# Nanobody replacements against an ABM domain-containing protein

The target was the ABM domain-containing protein from Marispirochaeta aestuarii.

Target sequence: MIELQIFLEVLPGKEEKLKITFRDIFVPAVSIQQGFISVHLLKYGNAMRCYQIQLRFETEQMRLAWVASDEHQDSFPRLAELCSSVSWQGFELVN

Starting nanobody, numbered sequentially along the chain: EVQLVESGGGLVQPGGSLRLSCAASGRTSSVNYMAWFRQAPGQEREFVAGINSIMNFILYADSVRGRFTNSRDNSKNTLYLQMNSLRAEDTAVYYCAAQRRSNTVKPGDPGAFDYWGQGTLVTVSS

All structures and binding effects described here were computed, and none was measured.

## CDR3 beside target E81 and C83

The first candidate carried G108R, at a CDR3 glycine that had no lasting contact with the target. Under G108R, predicted binding was better, and this became the parent sequence. R108 lay against target E81 and hydrogen-bonded to the backbone of target E81 and C83. Arginine probably helped by reaching carbonyl oxygens that glycine, with no side chain, could not.

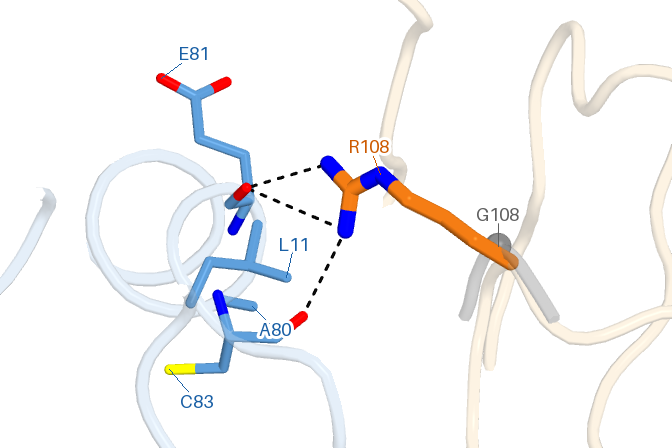
G108R beside target L11, A80, E81 and C83, with the old side chain in gray, the new one in orange and target residues in blue. The close-ups each come from a single predicted structure, whose polar contacts are dashed; the text goes by what most predictions agree on, which may be fewer bonds.

## CDR2 and CDR3 across the helices and strand

Next came N56W+V105Y. In CDR2, N56 hydrogen-bonded to target Q73 and the backbone of V67, while V105 in CDR3 paired backbones with target V86. The replacements seemed to diminish predicted affinity sharply and were dropped. No reliable bound arrangement emerged. The large rings may not have fitted, but neither could be blamed individually.

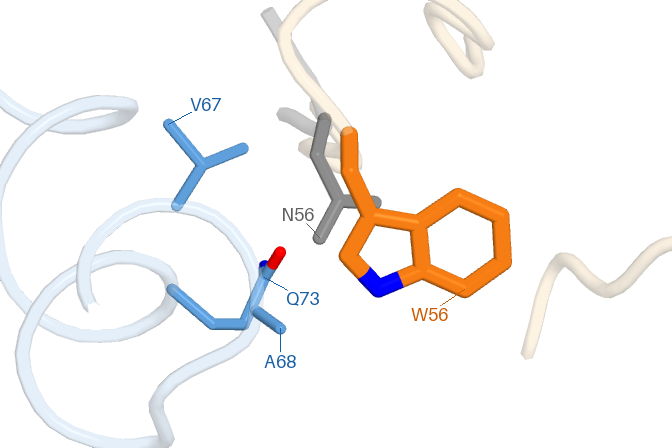
N56W near target V67, A68 and Q73.

N56L+L59M+N103H changed the same asparagine, together with binder L59, which rested on target P77, A80 and E81, and binder N103, which hydrogen-bonded to target W88 and Q89. This variant was predicted to associate far less readily than the parent sequence. Its placement was too uncertain to read contacts from, although leucine could not have supplied the side-chain hydrogen bonds of binder N56.

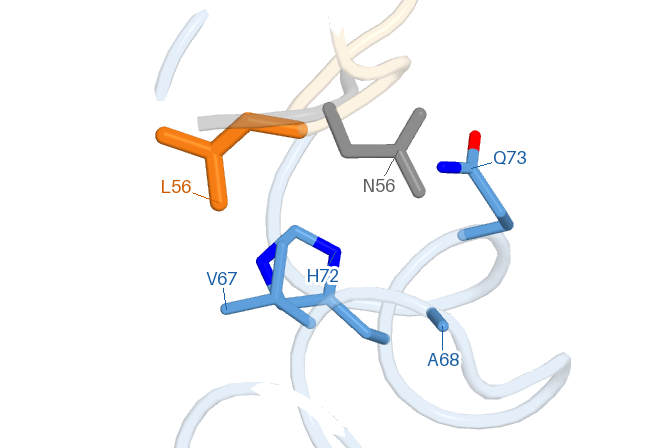
N56L overlaid on the parent sequence's pose, with target V67, A68, H72 and Q73.

N56S+T104Q+K106T shortened binder N56 and altered CDR3, where T104 hydrogen-bonded to target S87 and K106 leaned on target S85. For modelled binding, the combination was detrimental and was not kept. Binder S56 still bonded to target Q73 but no longer to the V67 backbone. Binder Q104 moved its hydrogen bond to target S85, and binder T106 only grazed target S84 and S85. Shorter reach at 56 or 106 may have contributed.

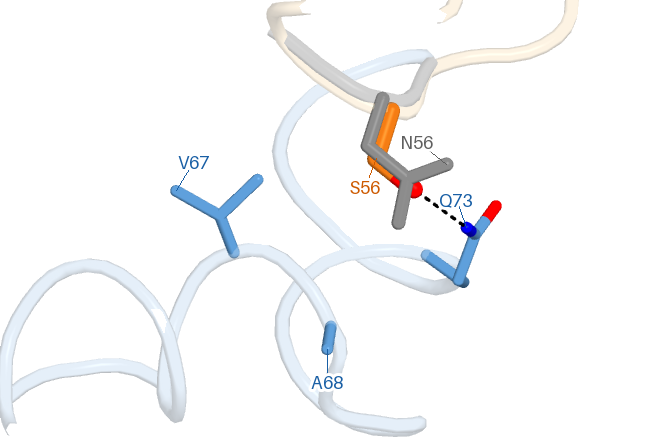
N56S beside target V67, A68 and Q73.

I54F+R108Q replaced the CDR2 isoleucine lying against target W88 and the arginine bonded to the backbone of target E81 and C83. Computed binding strength seemed far lower than for the parent sequence. With no dependable model of the complex, contacts could not explain the drop.

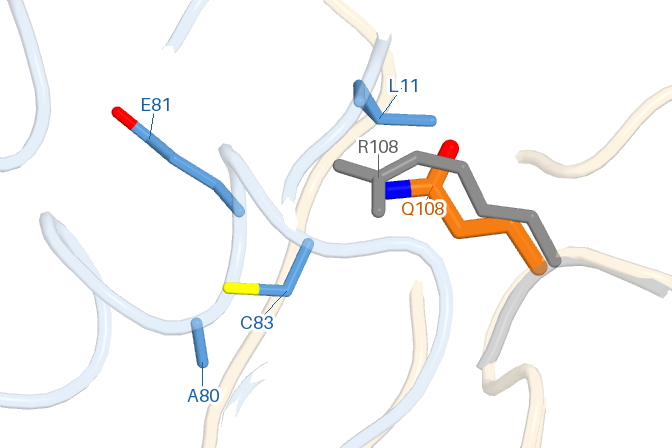
R108Q superimposed on the parent sequence's pose, with target L11, A80, E81 and C83.

K106Y changed only the lysine resting on target S85. Introducing it into the binder greatly lowered predicted affinity, so the parent sequence stood. The tyrosine still touched target S85, but binder M55, F57 and T104 lost their respective interactions with target I6, A80 and S87. This suggested that accommodating the ring disturbed the wider interface.

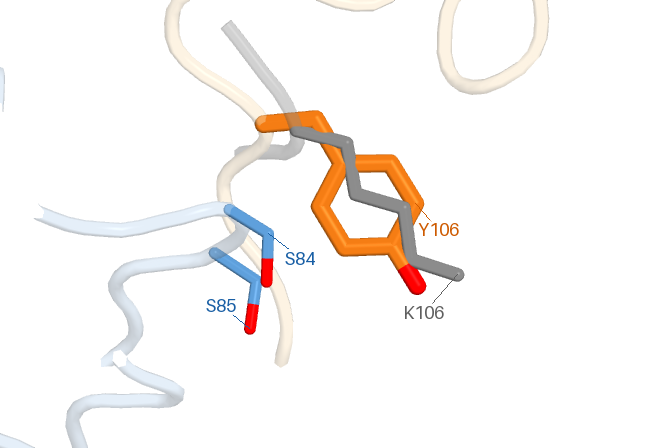
K106Y next to target S84 and S85.

I54V+N56L+T104L altered the binder's contact with target W88 at 54, its hydrogen bonds to target V67 and Q73 at 56, and its bond to target S87 at 104. Under these replacements, predicted binding was much worse. The binder could not be placed reliably, so the loss of polar side chains was only a plausible cause.

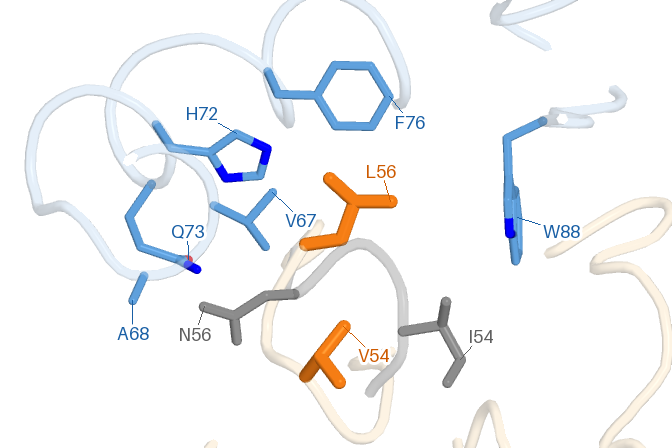
N56L and I54V overlaid on the parent sequence's pose, with target V67, A68, H72, Q73, F76 and W88.

## CDR1

S29F replaced a binder serine that made no persistent target contact. It seemed to leave predicted affinity intact and was not adopted. The phenylalanine found no partner either, presumably because it sat too far from the target.

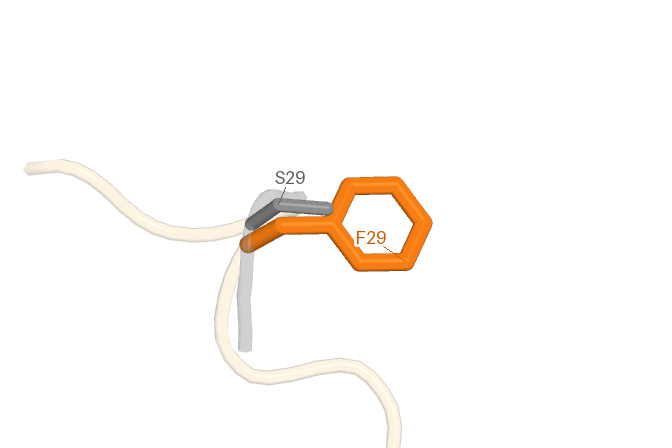
S29F, with no target residue near enough to draw.

## CDR3 along target C83 to W88, and CDR2 at target F76

K106Y+P107L combined the tyrosine facing target S85 with a replacement of the neighboring proline, which only brushed target C83, S84 and S85. The variant was predicted to associate more readily than the parent sequence and took its place. Binder Y106 stayed on target S85, while binder L107 settled against target C83, S84 and S85 and paired backbones with S84.

Since K106Y alone had fared badly, P107L accounted for the difference between those candidates. Proline lacks a backbone NH and restricts the chain, so leucine probably let CDR3 extend its pairing along the target strand. Whether the tyrosine added anything remained untested.

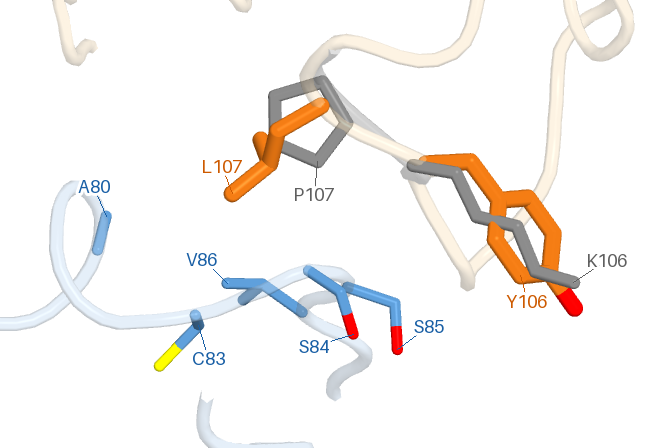
P107L and K106Y beside target A80, C83, S84, S85 and V86.

F57Y+L107Y+R108L changed binder F57, which sat on target F76 and P77, along with the new leucine and the backbone-bonding arginine. For predicted binding, this set was highly detrimental. Binder Y57 kept its helix contacts and added target A80. However, binder Y107 shifted to target S85 and V86 without the S84 pairing, and binder L108 touched target L11 instead of bonding to E81 and C83. The lost CDR3 hydrogen bonds were a likely cost.

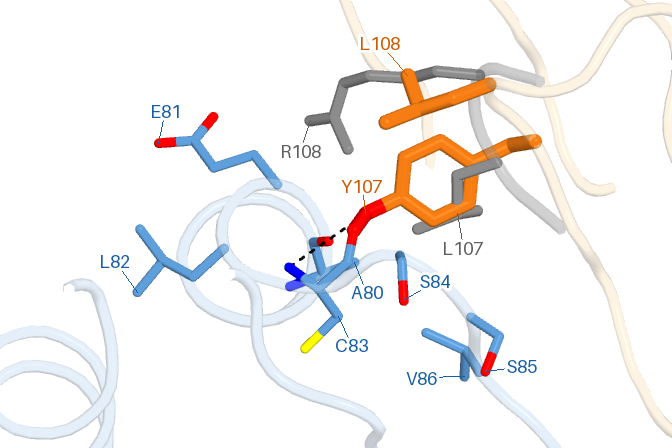
L107Y and R108L along target residues A80 through V86.

T104R replaced a threonine that now simply rested on target S87. Computed binding strength seemed level with the parent sequence, which was retained. The arginine contacted target F7 and S87, formed a salt bridge with E9 and hydrogen-bonded to S85. Meanwhile, binder N103 lost its side-chain bond to the target W88 backbone. That loss, or the cost of desolvating and ordering arginine, may have offset the gains.

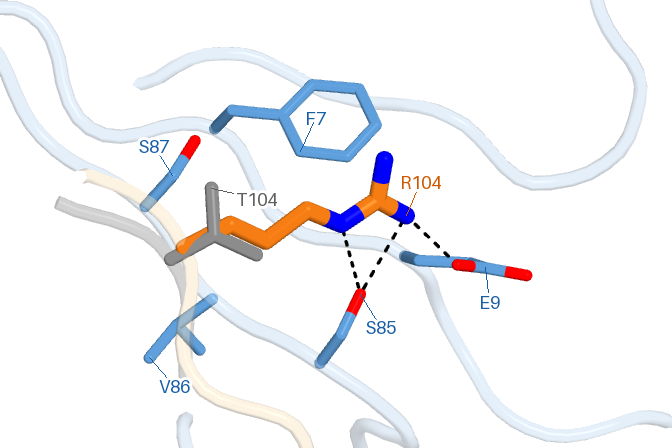
T104R among target F7, E9, S85, V86 and S87.

F57T exchanged the ring on target F76 and P77 for a small polar side chain. Introducing it lowered the binder's expected affinity severely. Threonine touched the same residues and binder Y60 gained a backbone hydrogen bond to target E81, but binder R108 lost its bond to target C83. Threonine probably covered too little of this hydrophobic patch.

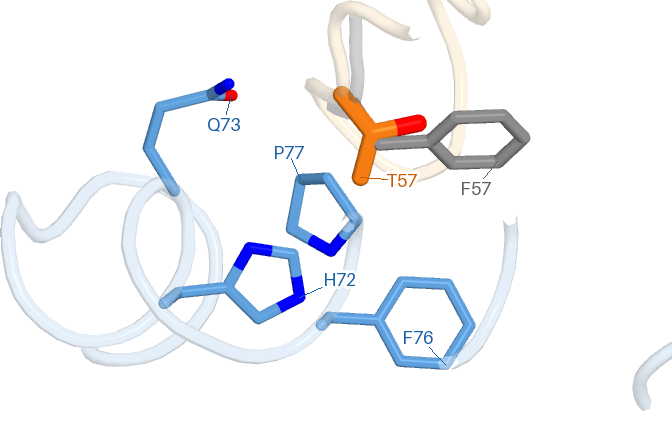
F57T facing target H72, Q73, F76 and P77.

S29F+T104R joined replacements at the non-contacting CDR1 serine and the threonine on target S87. Under this pair, predicted binding was essentially unaffected, and neither was kept. Binder F29 remained out of contact, while binder R104 lay against target F7, S85 and S87 without a salt bridge. That bridge therefore seemed to matter little.

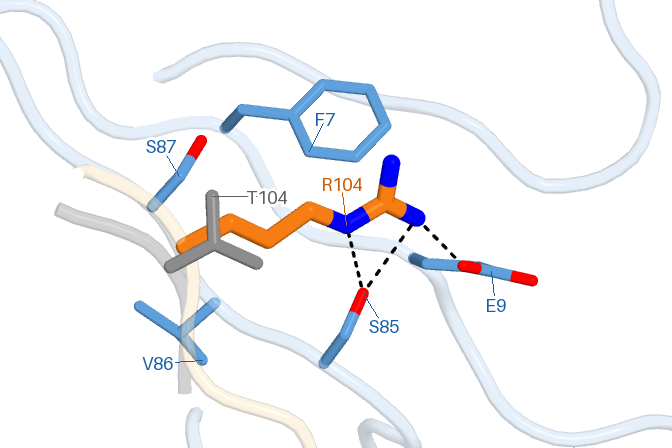
T104R with target F7, E9, S85, V86 and S87.

N103D altered an asparagine whose backbone and side chain both hydrogen-bonded to the backbone of target W88. It seemed to diminish modelled affinity greatly. The aspartate only skimmed target V86, S87 and W88. Although similar in size to asparagine, it lacks the amide donor and carries a charge, which probably suited a backbone carbonyl poorly.

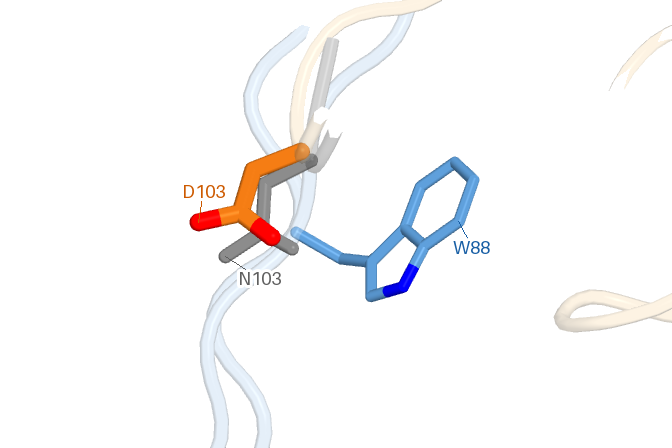
N103D beside target W88.

V105M+Y106W+R108K changed the valine that paired with target V86 and touched W88, the tyrosine on target S85, and the arginine bonded to target E81 and C83. The variant was predicted to associate much less readily than the parent sequence. No trustworthy pose resulted, leaving the cause unresolved.

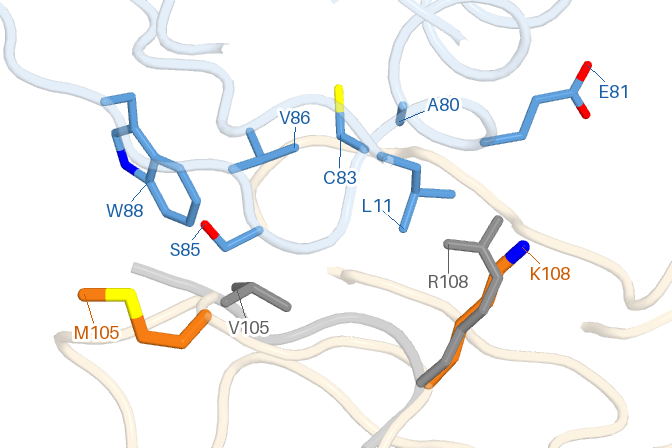
V105M and R108K overlaid on the parent sequence's pose, with target L11, A80, E81, C83, S85, V86 and W88.

S102D+T104R replaced a CDR3 serine in glancing contact with target W88 and, again, the threonine on target S87. For computed binding, the pair was neutral and was not carried forward. Binder D102 made no stable contact, and binder R104 touched target F7, S85 and S87 and salt-bridged E9. Binder N103 again lost its side-chain bond to target W88. The added contacts apparently brought no net benefit.

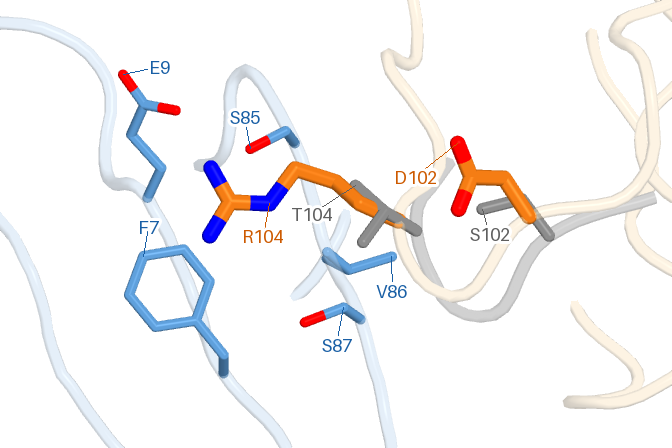
T104R and S102D with target F7, E9, S85, V86 and S87.

## Target W88 and the helix from F76 to E81

I54E+F57W+R108Y changed the isoleucine on target W88, the phenylalanine on target F76 and P77, and the arginine bonded to target E81 and C83. Predicted binding strength seemed higher than for the parent sequence, so all three were adopted. Binder E54 made only faint contact with target V67 and W88, while binder W57 stayed on target F76 and P77. Binder Y108 lay against target E81 and hydrogen-bonded to its backbone.

Elsewhere, binder L107 traded packing on target S84 for A80, and binder M55 lost contact with target I6 and F76. The larger ring at 57 may have covered the helix better while tyrosine preserved a donor at 108, but no replacement was isolated.

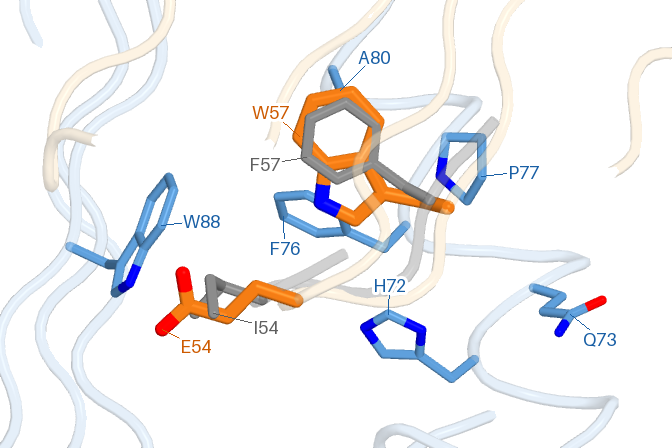
F57W and I54E with target H72, Q73, F76, P77, A80 and W88.

Y108P removed the tyrosine that touched and bonded to target E81. Introducing proline lowered predicted affinity drastically, and it was rejected. The complex had no reliable geometry. Proline cannot donate a hydrogen bond and may also have distorted the adjoining strand pairing.

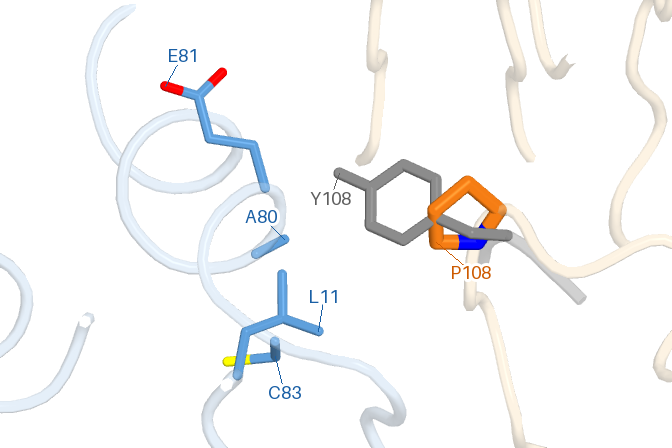
Y108P superimposed on the parent sequence's pose, with target L11, A80, E81 and C83.

## The whole interface

The best design carried I54E+F57W+K106Y+P107L+G108Y. It was predicted to bind far better than the starting nanobody, with a confidently modelled interface.

Final sequence: EVQLVESGGGLVQPGGSLRLSCAASGRTSSVNYMAWFRQAPGQEREFVAGINSEMNWILYADSVRGRFTNSRDNSKNTLYLQMNSLRAEDTAVYYCAAQRRSNTVYLYDPGAFDYWGQGTLVTVSS

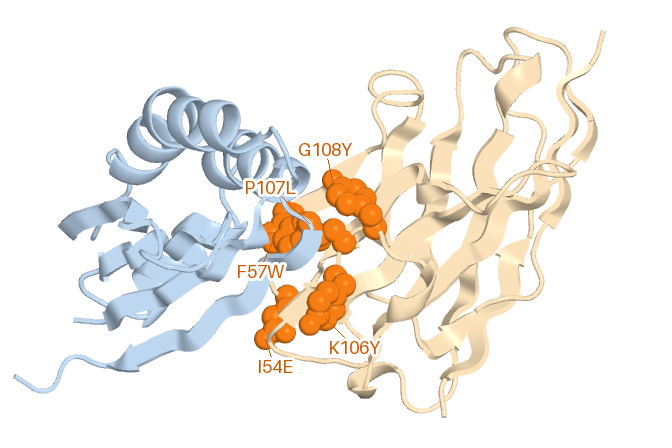
The final complex, with the target in pale blue, the binder in pale orange and side chains that differ from the start as orange spheres.

The predictions favored a CDR3 that paired with the target strand, joining the backbones of binder N103, V105 and L107 to target W88, V86 and S84. They preferred a neutral amide at 103 and leucine over proline at 107. At 108, they favored a long hydrogen-bond donor, arginine or tyrosine, able to reach the target E81 backbone.

On the helical side, the favored binder had an aromatic residue at 57 over target F76 and P77. It also kept asparagine at 56 for the target V67 backbone and leucine at 59 against target P77, A80 and E81, although those positions were only changed in combinations. Binder M55 on target W88 and the salt bridge from framework R65 to target E81 were never varied.

The predictions argued against threonine at binder position 57, aspartate at 103, proline at 108, and tyrosine at 106 while proline remained at 107. They gave no reason to add a ring at 29 or an arginine at 104.